User: The target is nucleotide-binding protein BamMC406_2474 from Burkholderia ambifaria.

Target sequence: MPSFDVVSEANMIEVKNAIEQSNKEISTRFDFKGSDARVEQKERELTLFADDDFKLGQVKDVLINKLAKRNVDVRFLDYGKVEKIGGDKVKQIVTVKKGVTGDLAKKIVRLVKDSKIKVQASIQGDAVRVTGTKRDDLQSVIAMLRKDVTDTPLDFNNFRD

Starting minibinder: MEEEFRALPPLIKTEEQRGLYYYLQAQYEGYVEARAAGSGSEAEAEILRERVISLLRAIRRKVPRRDRPAFDAFIEALQ

A model of the two together, with the target as the first chain:
Amino acid sequence: MPSFDVVSEANMIEVKNAIEQSNKEISTRFDFKGSDARVEQKERELTLFADDDFKLGQVKDVLINKLAKRNVDVRFLDYGKVEKIGGDKVKQIVTVKKGVTGDLAKKIVRLVKDSKIKVQASIQGDAVRVTGTKRDDLQSVIAMLRKDVTDTPLDFNNFRD
Amino acid sequence: MEEEFRALPPLIKTEEQRGLYYYLQAQYEGYVEARAAGSGSEAEAEILRERVISLLRAIRRKVPRRDRPAFDAFIEALQ
């Protein structure tokens, strides 16, 4: 039966490169001189450090600009709460979301069901598999999901007959 | 289309909107380049066009209602 997968995955190589470029810019800018401003990465957790809330916003702008230039969709970013770490310094954890999981997966399954298109959707790990008998129905699902899911980037792969 | 794009910067107010705008700008510039390249770039241009529209919709929901027509005009110009 014809099928495809709905997936959502950032290019983590480009994320790493964007972070390296961000730290290089921060290290050379006069307005960050002498500050603790930086971005650290542990897998999908990006920790932004700054000497105050204002500088934290500037670090975030540098990071977002580098991500955008490297074609990383900034909608993959989930912003945590700003935390005080002493001496007025602050940090913020920004997580790069992975996959079609949790509430997003449930939303996609519901949208497919409510569309009344003759397909089945099932959660498969961090993807949603859509299966049907007609390729036109599969294309209709893709079009509907592209239109109705705008808060997280989606891709479609693993097309099977 | 260029006119509709140039109308957007004054409408970008918050840090969240600015982040989305940076990404939109990069994708739009890529779309213009792909479209200008012509033959051999049609699939890339279509992917970029759809992405630009998706980003316009995302920002549109975050701006005041009075500013939304500018985003709608750009979406229309891209279709």

Advisor: The structures and binding effects described here may be plausible, but they are computed, not measured.

User: Give me a call on binder mutations R18N/Y23R: keep, cut, or indifferent? In helix 2, R18 forms a salt bridge with target D61, while Y23 lies against target A68 and N71 through V74, hydrogen-bonding to N71.

Advisor: Cut; predicted binding worsens sharply, and no reliable pose emerges. Losing the salt bridge, the ring or both could be responsible.

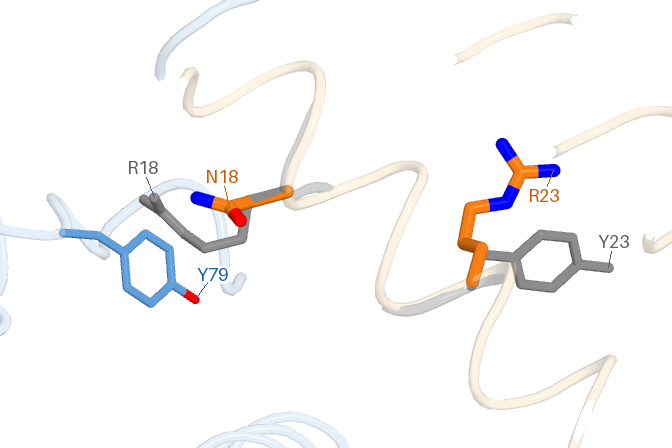
R18N/Y23R near target Y79, with the old binder overlaid on the new pose, old side chains gray, new ones orange and target residues blue. Only one of the repeated predictions is pictured each time, with dashes for its possible hydrogen bonds; a bond that most other predictions lack is treated as absent in the text.

User: Does G19L/R51Y strengthen the binder's hold? G19 only grazes target I64 and V74; R51, in helix 3, hydrogen-bonds to target N71.

Advisor: Yes, modelled binding strengthens, making this the running best. L19 nestles against target K60, I64 and Y79, while Y51 touches and hydrogen-bonds to target D73. Leucine plausibly fills space that glycine leaves empty, though either mutation could contribute.

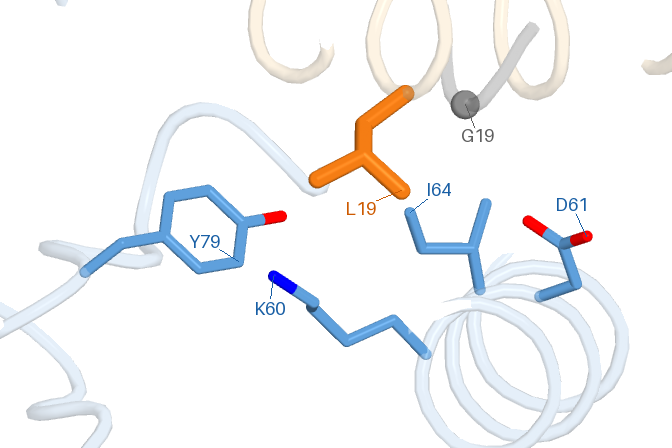
G19L with target K60, D61, I64 and Y79.

User: Quick question: does A58Y make it bind better? A58, in helix 3, rests against target T150.

Advisor: No, it is predicted to bind worse. Y58 reaches target R75, T150 and D151, but binder L19 loses target I64 and binder L20 loses target R75. The added bulk may nudge helix 2 out of place.

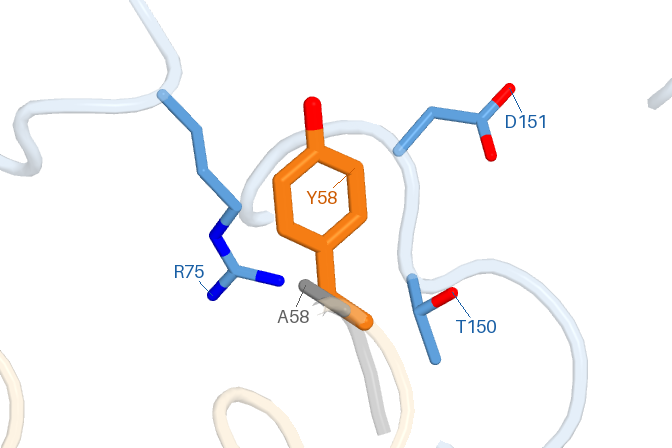
A58Y with target R75, T150 and D151.

User: Keep, cut, or indifferent on Y51R/R61K? Y51 contacts target D73. R61, in helix 3, hydrogen-bonds to the target's D148 backbone but sits near its positively charged K107.

Advisor: Keep; computed binding improves, so the running best now carries G19L/R61K. The restored R51 hydrogen-bonds to target N71, and K61 to target T150. Less charge repulsion may help, but this variant cannot separate the two mutations.

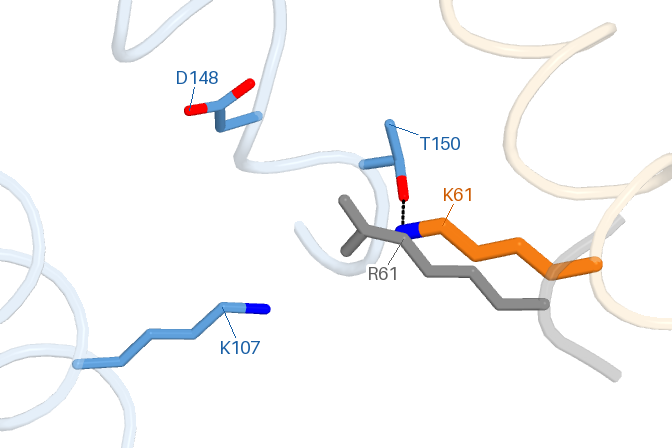
R61K with target K107, D148 and T150.

User: Does Y23L/S54Y tighten the grip? Y23 covers target A68, V72, D73 and V74; S54, in helix 3, hydrogen-bonds to target R75.

Advisor: No, predicted binding gets far weaker, with no dependable placement of the binder. Leucine may cover the ring's patch poorly, or tyrosine may crowd the serine's site.

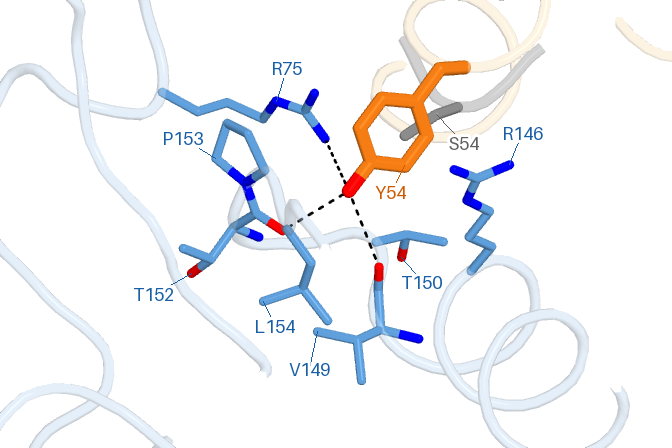
S54Y with nearby target residues, including R75, R146 and T150.

User: Does Y23I/L55Y bind better? Y23 occupies that same patch, and L55, in helix 3, leans on target R75.

Advisor: No, it is expected to bind much worse. The pose is too uncertain to read contacts from, and either mutation could disrupt the fit.

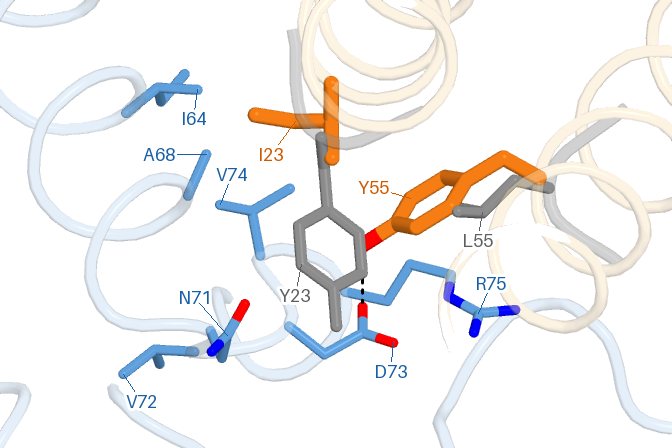
Y23I/L55Y with target I64, A68 and N71 through R75.

User: What's your call on L19Q/E50Q? L19 sits against target K60, I64 and Y79; E50, in helix 3, just brushes target R146.

Advisor: Cut; modelled binding worsens. Q19 retains target I64 and Y79, hydrogen-bonding to the latter, but loses K60. Q50 has no lasting contact, and binder R18 and Y22 both lose target D61. The new hydrogen bond apparently cannot repay those losses.

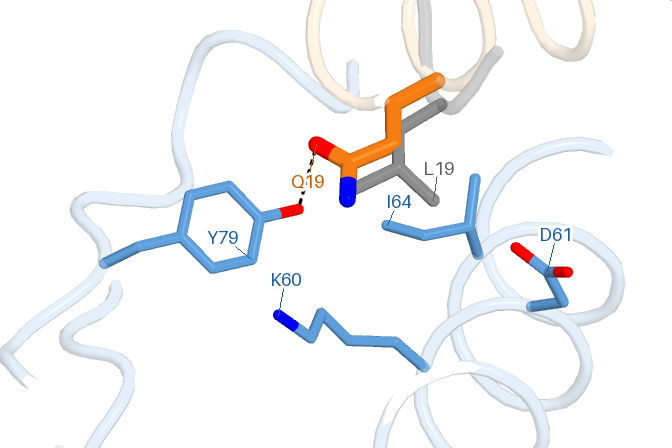
L19Q with target K60, D61, I64 and Y79.

User: Does Y23I alone strengthen binding? It replaces the ring lying across target A68 and V72 through V74.

Advisor: No, computed binding gets far weaker, and no trustworthy pose remains. This mutation is damaging by itself, so hydrophobicity seems insufficient: a short, branched side chain probably cannot span the surface that a flat ring covers.

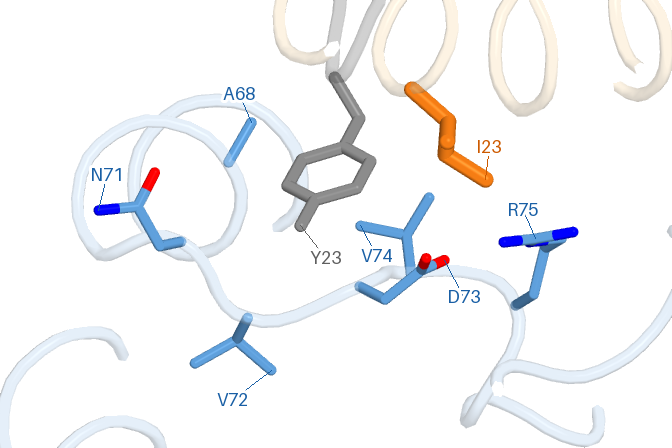
Y23I with target A68 and N71 through R75.

User: Is binding any better with Y23R/R57E? Y23 covers the patch beside target A68. R57, in helix 3, touches target T150 and the like-charged K147.

Advisor: No, predicted binding is far worse, and the binder's position is unresolved. Glutamate might suit the nearby lysine, but losing the ring could mask any benefit.

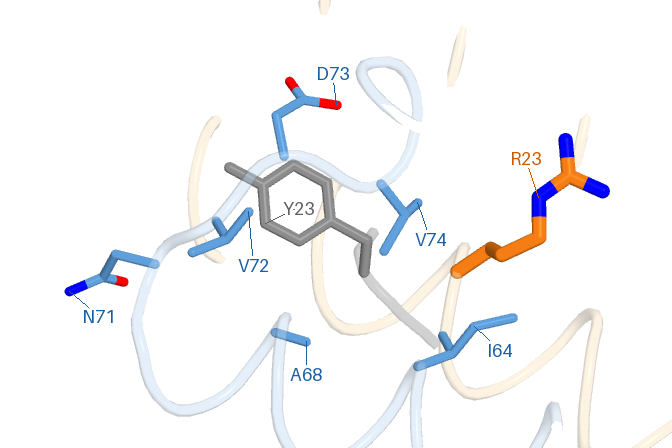
Y23R with target I64, A68 and N71 through V74.

User: Give me a call on Q27T, in helix 2. Q27 hydrogen-bonds to target N71.

Advisor: Keep; predicted binding improves, and Q27T joins the running best. T27 has no persistent target contact, but binder E16 now meets target Y79, while binder Y23 gains target I64 and a hydrogen bond to the target's V72 backbone. The shorter side chain may let helix 2 settle more snugly.

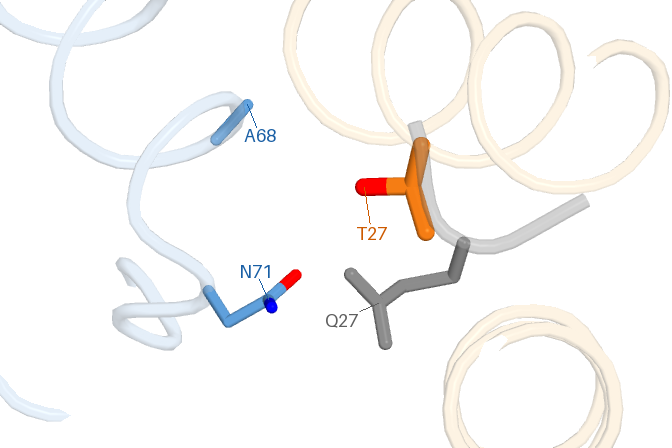
Q27T with target A68 and N71.

User: Does reverting with L19G/K61R strengthen the hold? L19 contacts target K60, I64 and Y79; K61 hydrogen-bonds to the target's D148 backbone.

Advisor: No, modelled binding gets much weaker. R61 keeps that bond, adds a salt bridge to target D148 and touches target T150. However, G19 scarcely reaches target I64, and binder E15 and E16 lose target K60 and Y79, respectively. The missing leucine is the likelier cause, though it is not isolated here.

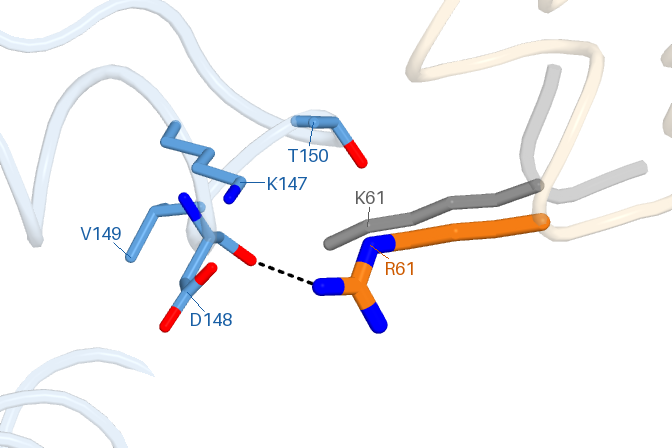
K61R with target K147, D148, V149 and T150.

User: Quick question: does A58R improve binding? The alanine sits against target T150.

Advisor: No, it is predicted to bind worse. R58 touches target T150 and D151, and binder R51 gains contacts with target N71 and D73. These gains don't explain the decline, but the tyrosine and arginine variants together suggest that position 58 prefers something small.

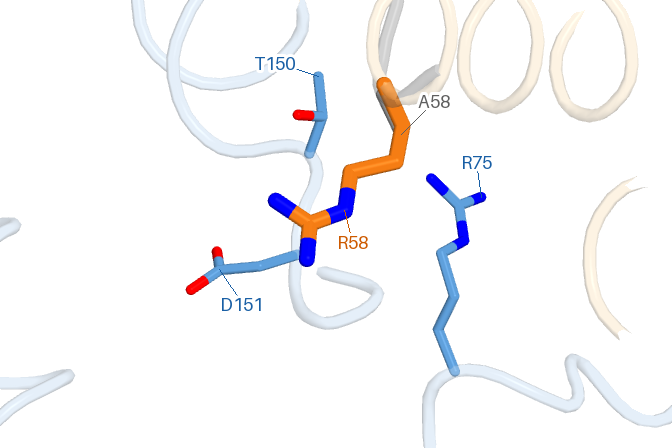
A58R with target R75, T150 and D151.

User: Keep, cut, or indifferent on E42A/R66K? Neither E42 in helix 3 nor R66 in helix 4 consistently touches the target.

Advisor: Indifferent; computed binding is flat, and the running best stands. Some contacts shift elsewhere, but both new residues stay off the interface, which probably explains the tolerance.

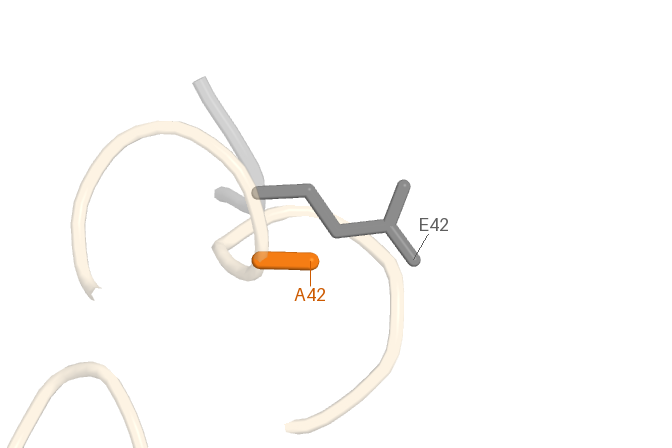
E42A, with no target residue close enough to draw.

User: Does S41G/E50Q firm up the hold? S41 sits in a loop without a regular target partner, and E50 skims target R146.

Advisor: No, predicted binding stays roughly where it was, so neither is carried forward. G41 remains unengaged, and Q50 still skims target R146. This points to L19Q as the likelier liability in L19Q/E50Q.

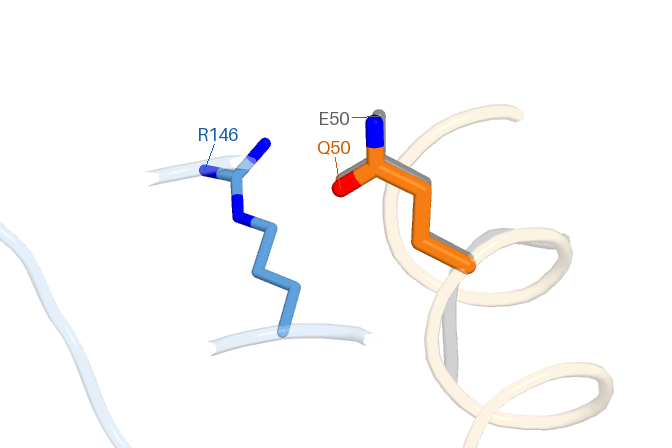
E50Q with target R146.

User: Does L19H make it bind better? The leucine fits against target K60, I64 and Y79.

Advisor: No, modelled binding stays about the same, and leucine is retained. H19 gives up target Y79 but holds K60 and I64 and hydrogen-bonds to target D61. Some polarity seems acceptable here, perhaps because histidine, unlike glutamine, preserves the contact with target K60.

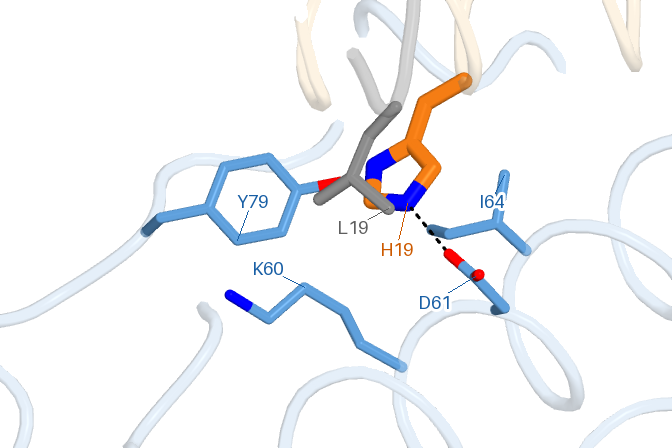
L19H with target K60, D61, I64 and Y79.

User: What's the call on Y22K/Y23I? In helix 2, Y22 lies along target D61, I64 and N65. Y23 covers target I64, A68 and V72 through V74, hydrogen-bonding to the V72 backbone.

Advisor: Cut; predicted binding worsens greatly, leaving no credible pose. Y23I does that alone, so the effect of Y22K is unknown.

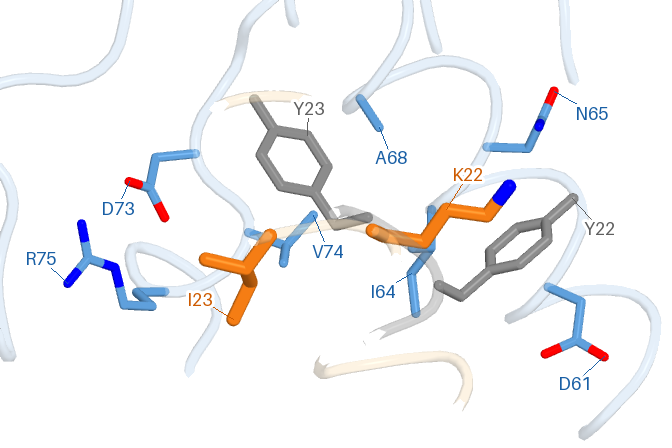
Y22K/Y23I with target residues including D61, I64, N65 and A68.

User: Which variant ranks highest overall?

Advisor: G19L/Q27T/R61K, which has a confidently modelled interface and is predicted to bind far better than the start.

Its sequence: MEEEFRALPPLIKTEEQRLLYYYLQATYEGYVEARAAGSGSEAEAEILRERVISLLRAIRKKVPRRDRPAFDAFIEALQ

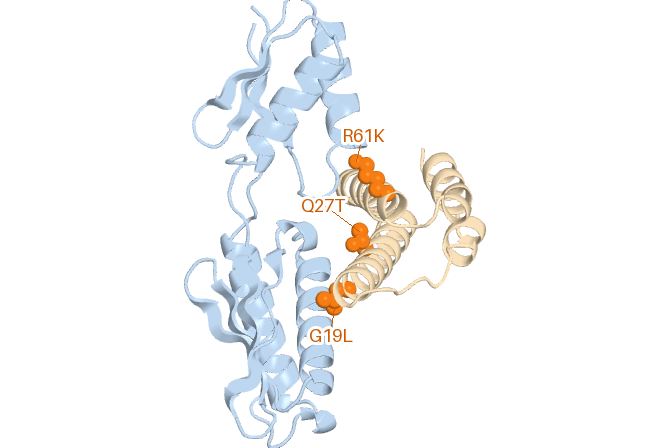
The whole final complex, with the target pale blue, the binder pale orange and side chains that differ from the start as orange spheres.

User: What does this target want from a binder?

Advisor: The predictions favor an interface anchored by binder helix 2. Tyrosine at 23 spans the target surface from I64 and A68 to V74, and every variant replacing it fares far worse. Position 19 suits a side chain that packs against target K60 and I64, such as leucine or histidine, and position 27 does better with threonine than glutamine. Binder Y22 adds packing, while E15 and R18 pair with target K60 and D61, though their individual contributions are untested.

Along helix 3, the favored design places R51 by target N71 and D73, S54 and L55 against target R75, a small alanine at 58 against target T150, and K61 at the target's D148 backbone. The predictions argue against aliphatic or charged replacements at 23, bulk at 58, and probably glycine or glutamine at 19. They also caution against adding a hydrogen bond or salt bridge at the expense of helix 2's fit.